Researcher: The target is a dehydrogenase from Cyanobacteriota.

Target sequence: MNDSFPSDIQQSIQQSLQEIALQMGQPLDERAAERLYRDASLLLDGIPCEPLTLARVAGTLLVYQVQNTEPEELEWFKSHVQQCSNDEEVEELIESIHRTDSL

Starting binder: LNIIFIKLYIAFIARLLPVLSSAREYRRAIRHIRRLLKEVDDPEMRKKLKELLKMGKKKLRKAAEEEGESEEEAEEEEEEEEEEEEH

Modeller: All the structures and outcomes we discuss come from computational prediction, not from measurement.

Researcher: Take the starting binder as the template. Does I13L/R35K damage predicted binding?

Modeller: It doesn't; predicted binding is stable, and the template stays. Binder L13 rests against target L52, as isoleucine does. Binder K35 keeps the salt bridge to target E95 while avoiding arginine's close approach to the positive target R56. Both edits conserve the side chain's character.

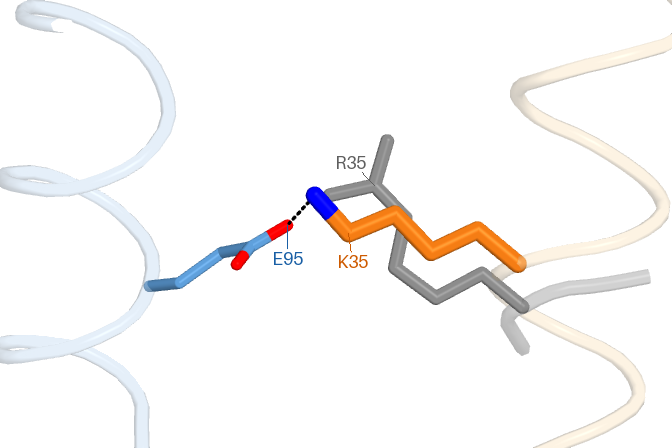
R35K beside target E95, with the old side chain gray, the new one orange and target residues blue. These views use one predicted model apiece and draw its polar contacts as dashes; the text goes by what most predictions agree on, which may be fewer bonds.

Researcher: Tighter or looser after F12W/R15F?

Modeller: Looser, by prediction. Binder W12 still meets target A55, R56 and G59, but loses S16, L17 and I20. Binder F15 cannot make arginine's hydrogen bond to target Q15 or its salt bridge to E19. Either loss could matter.

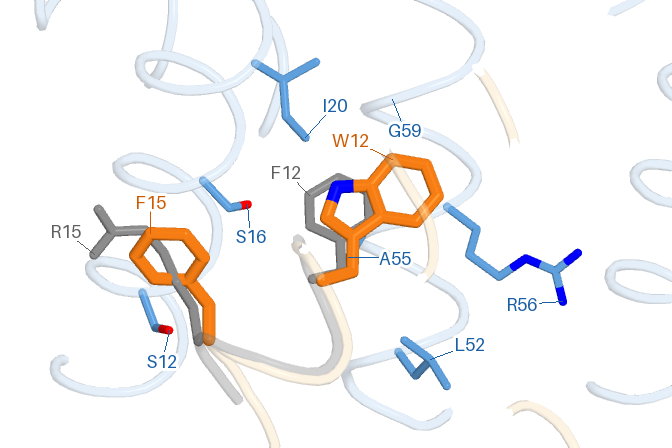
F12W/R15F among target S16, I20, A55, R56 and G59.

Researcher: What is the expected outcome of L1F/R28K?

Modeller: Likely comparable to the template, which stays. Binder residue 1 only grazes the target in either form. Binder K28 trades a salt bridge with target E50 for bridges with D87 and E91, so this acidic patch seems to offer alternative partners.

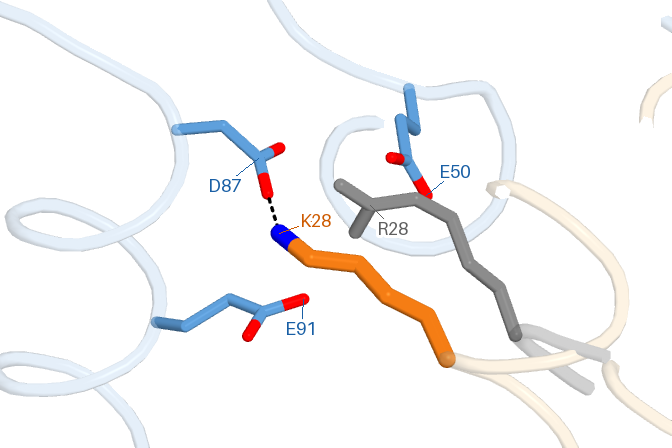
R28K with target E50, D87 and E91.

Researcher: Does Y9F/L20E sacrifice binding strength?

Modeller: Yes, predicted strength drops, and the binder's placement is too uncertain to read contacts. Phenylalanine lacks the hydroxyl with which binder Y9 hydrogen-bonds to target R56, while binder E20 puts a charge near the nonpolar target I9. I can't separate their effects.

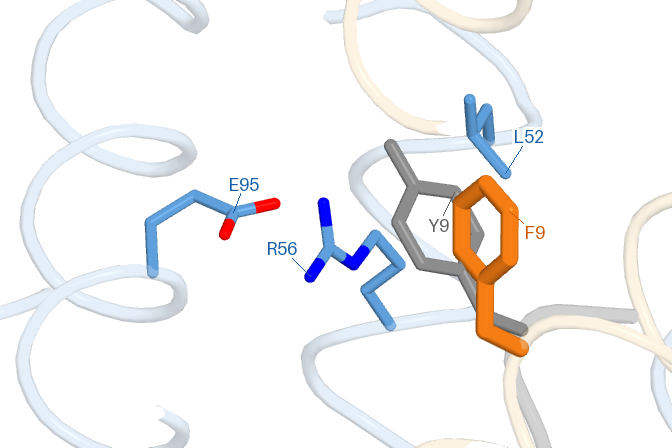
Y9F near target L52, R56 and E95.

Researcher: Would N2Q/V19T harm binding?

Modeller: It would; modelled binding suffers. Before and after, binder residue 2 just brushes target H98, D101 and S102, and binder residue 19 brushes target I9 and S12. The contacts don't explain the decline.

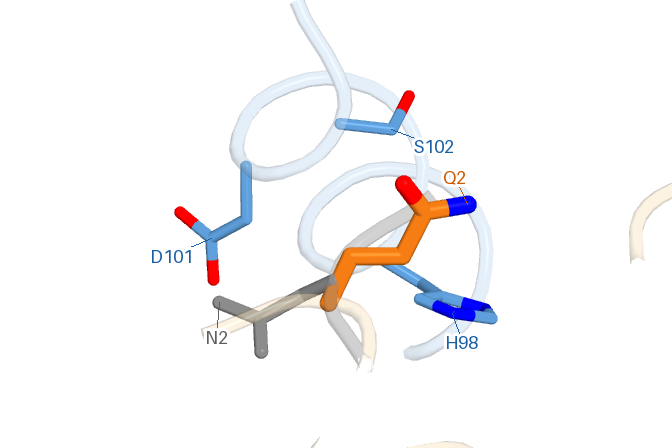
N2Q beside target H98, D101 and S102.

Researcher: Is F5I/L8F/Y9V tighter or looser?

Modeller: Predicted to be looser. Binder I5 keeps target V63 and H98 but loses D101, and binder V9 gives up the hydrogen bond to target R56. The larger binder F8 spreads onto target S16, L17 and A55, while binder F12 loses target L17 and R56. The neighbouring rings may be competing for space.

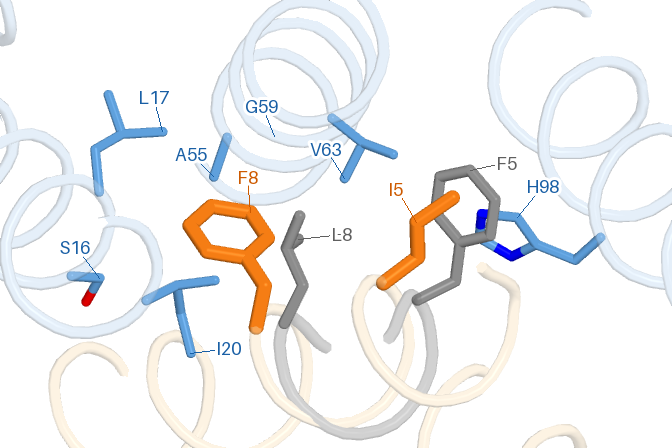
L8F and F5I along target L17, I20, A55, V63 and H98.

Researcher: How should F5Y/L8G/I13T compare with the template?

Modeller: Binding is likely impaired. Binder Y5 gains a hydrogen bond to target R56 but leaves V63. Binder G8 has no side chain to cover target I20 and G59, and binder T13 hardly reaches target L52. The new polar bond probably can't repay so much lost nonpolar contact.

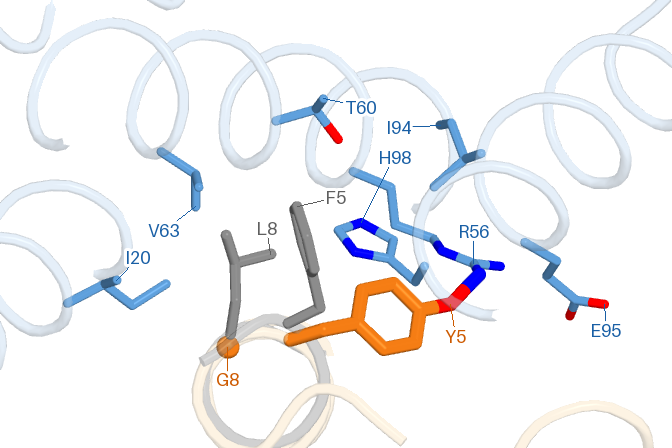
F5Y and L8G with target I20, R56, V63 and H98.

Researcher: Does F12I/L16P/L20I cost any strength?

Modeller: Yes, the predicted loss is large, and no reliable bound arrangement emerges. In the template, binder F12 lies between target helices and binder L16 covers target P51 and L52. Proline lacks the backbone hydrogen that a helix needs, so P16 is a plausible cause, though this step doesn't isolate it.

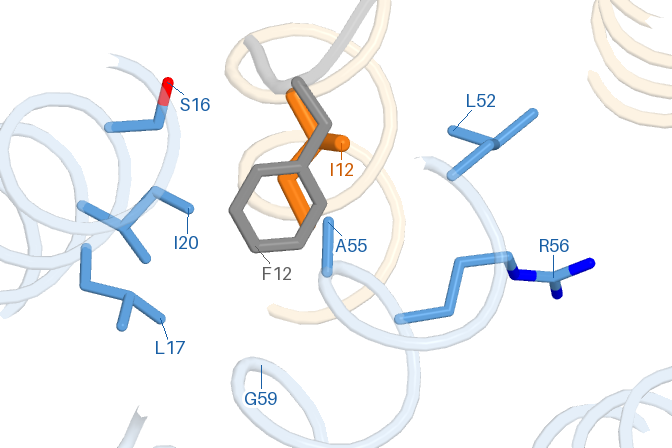
F12I among target S16, L17, I20, A55 and R56.

Researcher: Assess whether F5I/R15E damages binding.

Modeller: It does, in the prediction. Binder I5 holds only target H98. Binder E15 loses the hydrogen bond to target Q15 and the salt bridge to E19, whose negative charge it now shares. That reversal looks unfavourable, but the smaller residue 5 may also contribute.

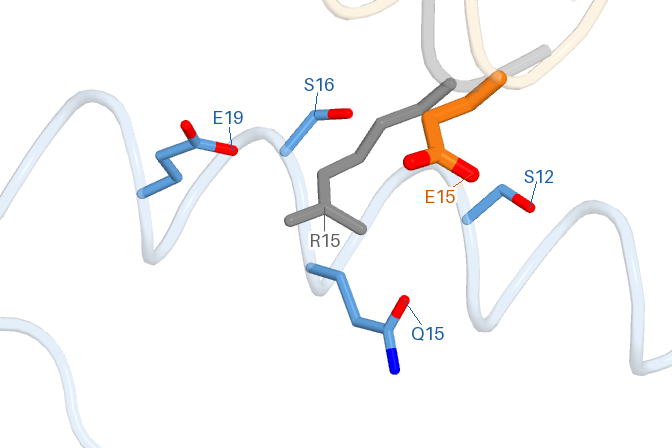
R15E near target S12, Q15, S16 and E19.

Researcher: Tighter or looser with A11V/E25S/H32Y?

Modeller: Tighter, as modelled, so this becomes the template. Binder V11 adds target S16 and E19 to alanine's contact with I20. Binder S25 hydrogen-bonds to target E50, where glutamate has no stable contact and may be repelled. Binder Y32 keeps target L52, reaches R56 and hydrogen-bonds to E91. Binder Y9 also gains a hydrogen bond to target H98. The credit belongs to the edits as a set.

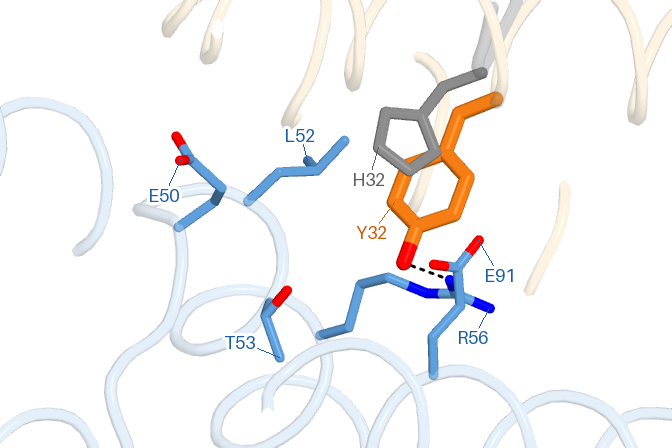
H32Y with target L52, R56 and E91.

Researcher: What do you expect from F12L/R28A against this template?

Modeller: Likely comparable binding, so the template stands. Binder L12 keeps target S16 and A55 and gains R56, but loses L17, I20 and G59. Binder A28 still touches target E50, without arginine's bridges to D87, E88 and E91. Apparently neither that ring nor that charge is essential.

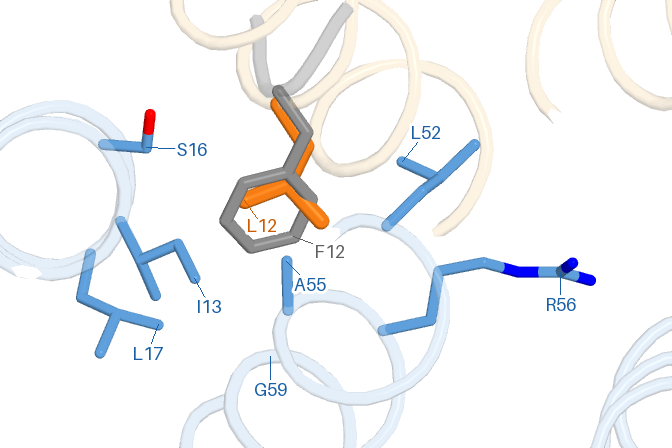
F12L among target S16, L17, A55 and R56.

Researcher: Is strength sacrificed by V11I/R24Y?

Modeller: No, predicted strength is preserved, and the template is unchanged. Binder I11 meets the same target S16, E19 and I20 as valine. Binder Y24 loses the salt bridge to target E50 but still lies against it, which may be enough.

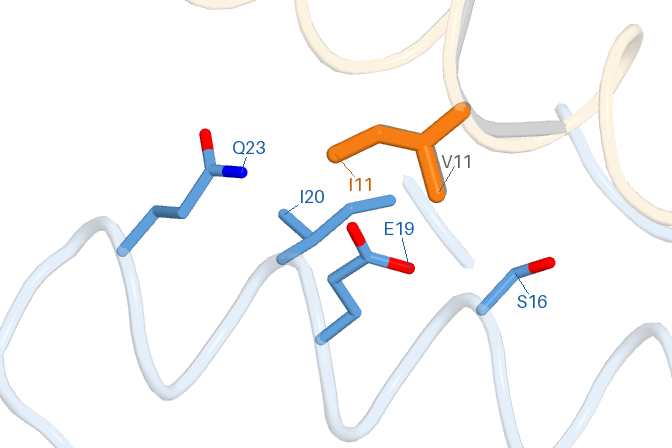
V11I against target S16, E19 and I20.

Researcher: Does R28L/E39R hurt binding?

Modeller: It doesn't; predicted binding improves, and both edits enter the template. Binder L28 gives up its salt bridges and nestles against target E50 and D87, while binder R24 gains a bridge to target E88. Leucine may leave that acidic patch freer for its neighbour. Binder R39 replaces a glutamate lacking stable contacts, but sits near the like-charged target R99, so its contacts don't explain the gain.

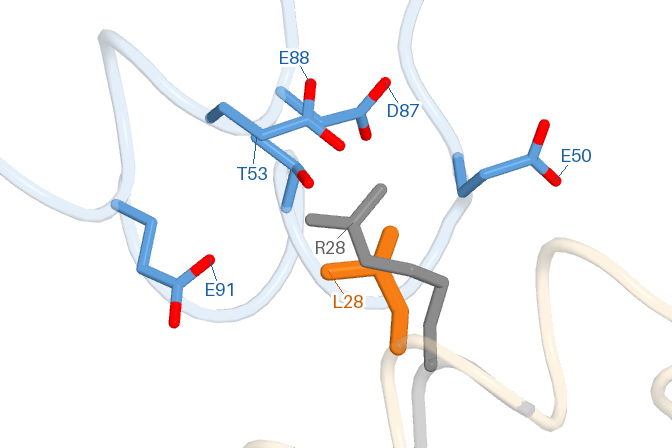
R28L beside target E50, D87, E88 and E91.

Researcher: Does Y9D/S25A/R31M tighten or loosen binding?

Modeller: Neither, really, by prediction, so we keep the template. Binder D9 replaces tyrosine's packing and hydrogen bonds at target R56 and H98 with a salt bridge to R56. Binder A25 loses the hydrogen bond to target E50, and binder M31 loses bridges to target E88 and E91. The new charge pair may compensate, along with binder F12 regaining target I20.

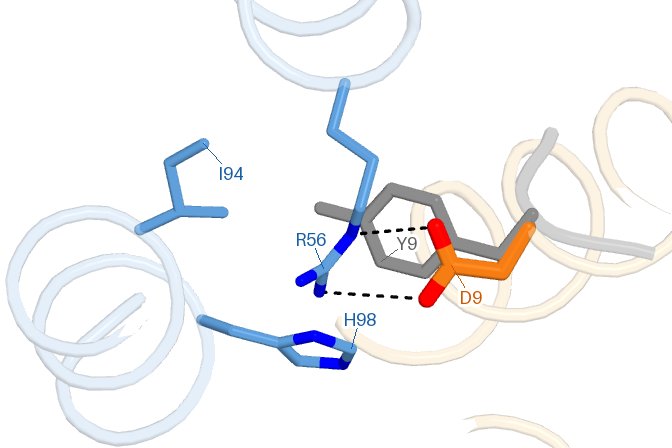
Y9D with target R56, I94 and H98.

Researcher: Give me the expected outcome of L8Y/S25N.

Modeller: Likely much impaired relative to the template. Binder Y8 keeps target I20 but loses G59, and binder N25 loses the hydrogen bond to target E50. The previous step tolerates losing that bond, so I suspect tyrosine fits poorly where leucine sits close against the target helix. Asparagine's extra bulk could also matter.

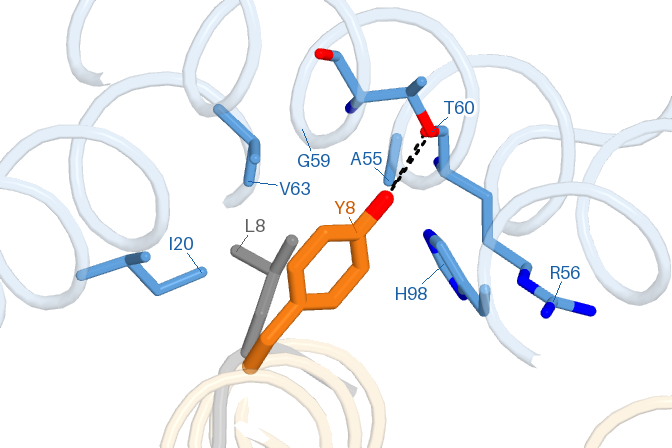
L8Y near target I20, G59, T60 and V63.

Researcher: Does F5R/Y9W/R39V give up strength?

Modeller: Yes, computed binding weakens. Binder R5 only skims the target, whereas phenylalanine covers target T60, V63 and H98. Binder W9 lies on target R56 and G59 without tyrosine's hydrogen bonds. Binder V39 removes the like-charge pairing with target R99 but makes no lasting contact. A charged residue 5 seems a poor match for its largely nonpolar site.

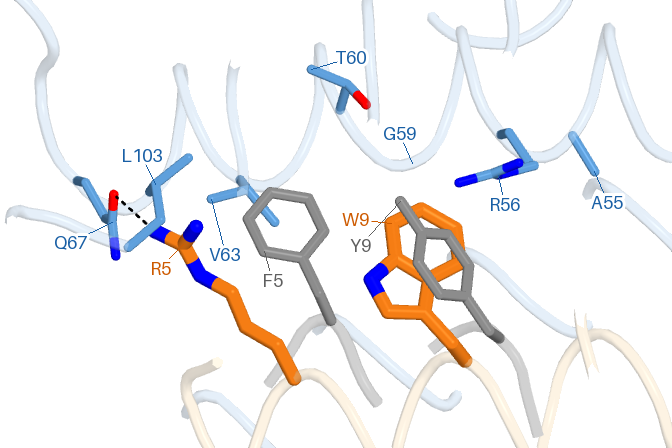
Y9W and F5R with target R56, G59, T60 and V63.

Researcher: Is Y9D/F12W/R15Y damaging?

Modeller: It is; predicted binding suffers. Binder D9 again bridges to target R56. Binder W12 shifts from target S16, L17 and G59 toward L52 and R56. Binder Y15 touches target Q15 and E19 without arginine's hydrogen bond or salt bridge. Since D9 is tolerated in an earlier combination, the other edits are likelier causes.

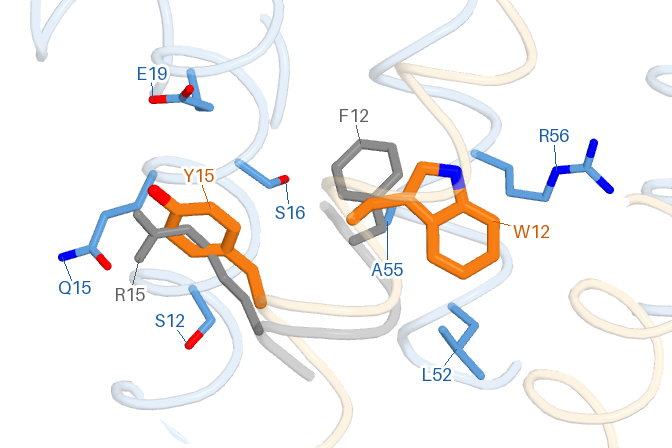
F12W and R15Y among target Q15, E19, L52, A55 and R56.

Researcher: Tighter or looser after I13G/R24N?

Modeller: Much looser, according to the prediction. Binder N24 hydrogen-bonds to target E50 but forfeits salt bridges to E50, D87 and E88. Binder G13 loses only a faint contact with target L52, yet glycine can destabilise a helix. Tyrosine at 24 is tolerated in an earlier template, so lost charge may not be the whole explanation.

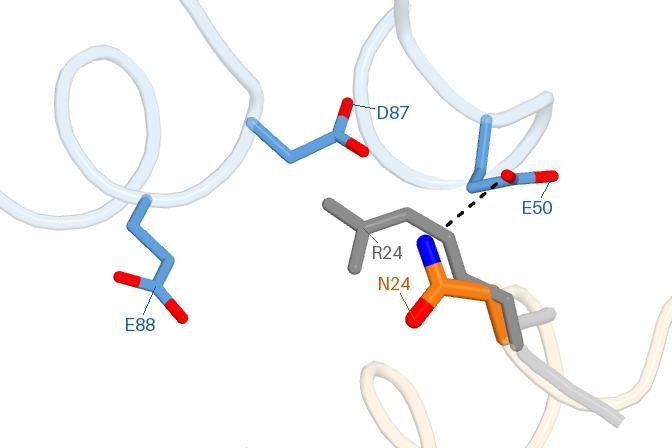
R24N facing target E50, D87 and E88.

Researcher: What is the expected outcome of F12I/A74V?

Modeller: Likely improved relative to the template, and both edits carry forward. Binder I12 keeps only target A55, losing S16, L17 and G59, while binder I4 gains target V63. Binder residue 74 has no stable target contact in either form. The smaller residue 12 may let the helix settle differently, but the contacts don't clearly explain the gain. This result does suggest that F12I alone isn't behind the large loss with F12I/L16P/L20I.

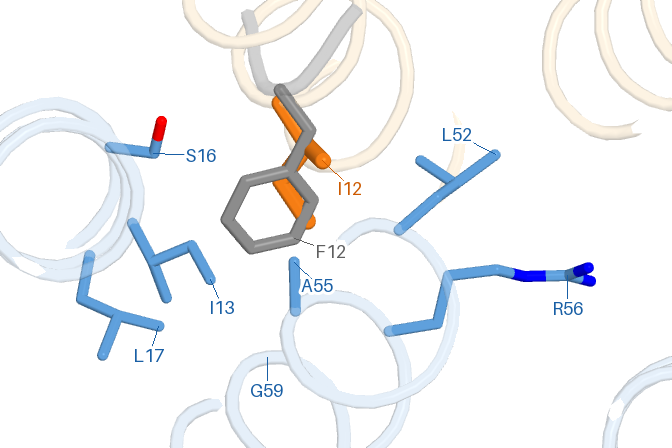
F12I among target S16, L17, A55 and G59.

Researcher: Which design is best overall?

Modeller: That last one, which carries A11V/F12I/E25S/R28L/H32Y/E39R/A74V. Its predicted binding is far better than the starting binder's, and its modelled interface is confident.

Final binder: LNIIFIKLYIVIIARLLPVLSSARSYRLAIRYIRRLLKRVDDPEMRKKLKELLKMGKKKLRKAAEEEGESEEEVEEEEEEEEEEEEH

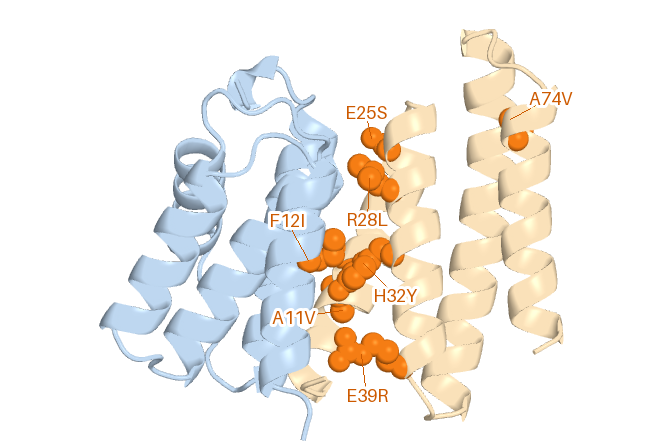
The final complex, with the target pale blue, the binder pale orange and side chains that differ from the start as orange spheres.

Researcher: So what does this target want from a binder?

Modeller: The predictions favour a largely nonpolar face on the binder's first helix, though every step combines edits, so individual preferences remain inferences. Binder I4 and F5 cover target M24, T60, V63 and H98, binder L8 fits against target I20 and G59, and binder L16 meets target I13 and L52. Medium aliphatic side chains suit binder positions 11 and 12. Binder Y9 hydrogen-bonds to target H98, although aspartate paired with target R56 can be tolerated. Binder R15 supplies a hydrogen bond to target Q15 and a salt bridge to E19.

On the second helix, the predictions favour positive and hydrogen-bonding side chains facing the target's acidic surface. In the final model, binder R24, R31, R35 and R39 pair with that surface, from target E50 and D87 through E95. Binder S25 hydrogen-bonds to target E50, and binder Y32 rests on target R56. More charge isn't always preferred, since leucine serves at binder position 28.

The predictions argue against replacing binder F5 or R15, and against aromatic rings at 8, tryptophan at 12, or glycine and proline within the first helix. Each appears only in combinations with weaker predicted binding.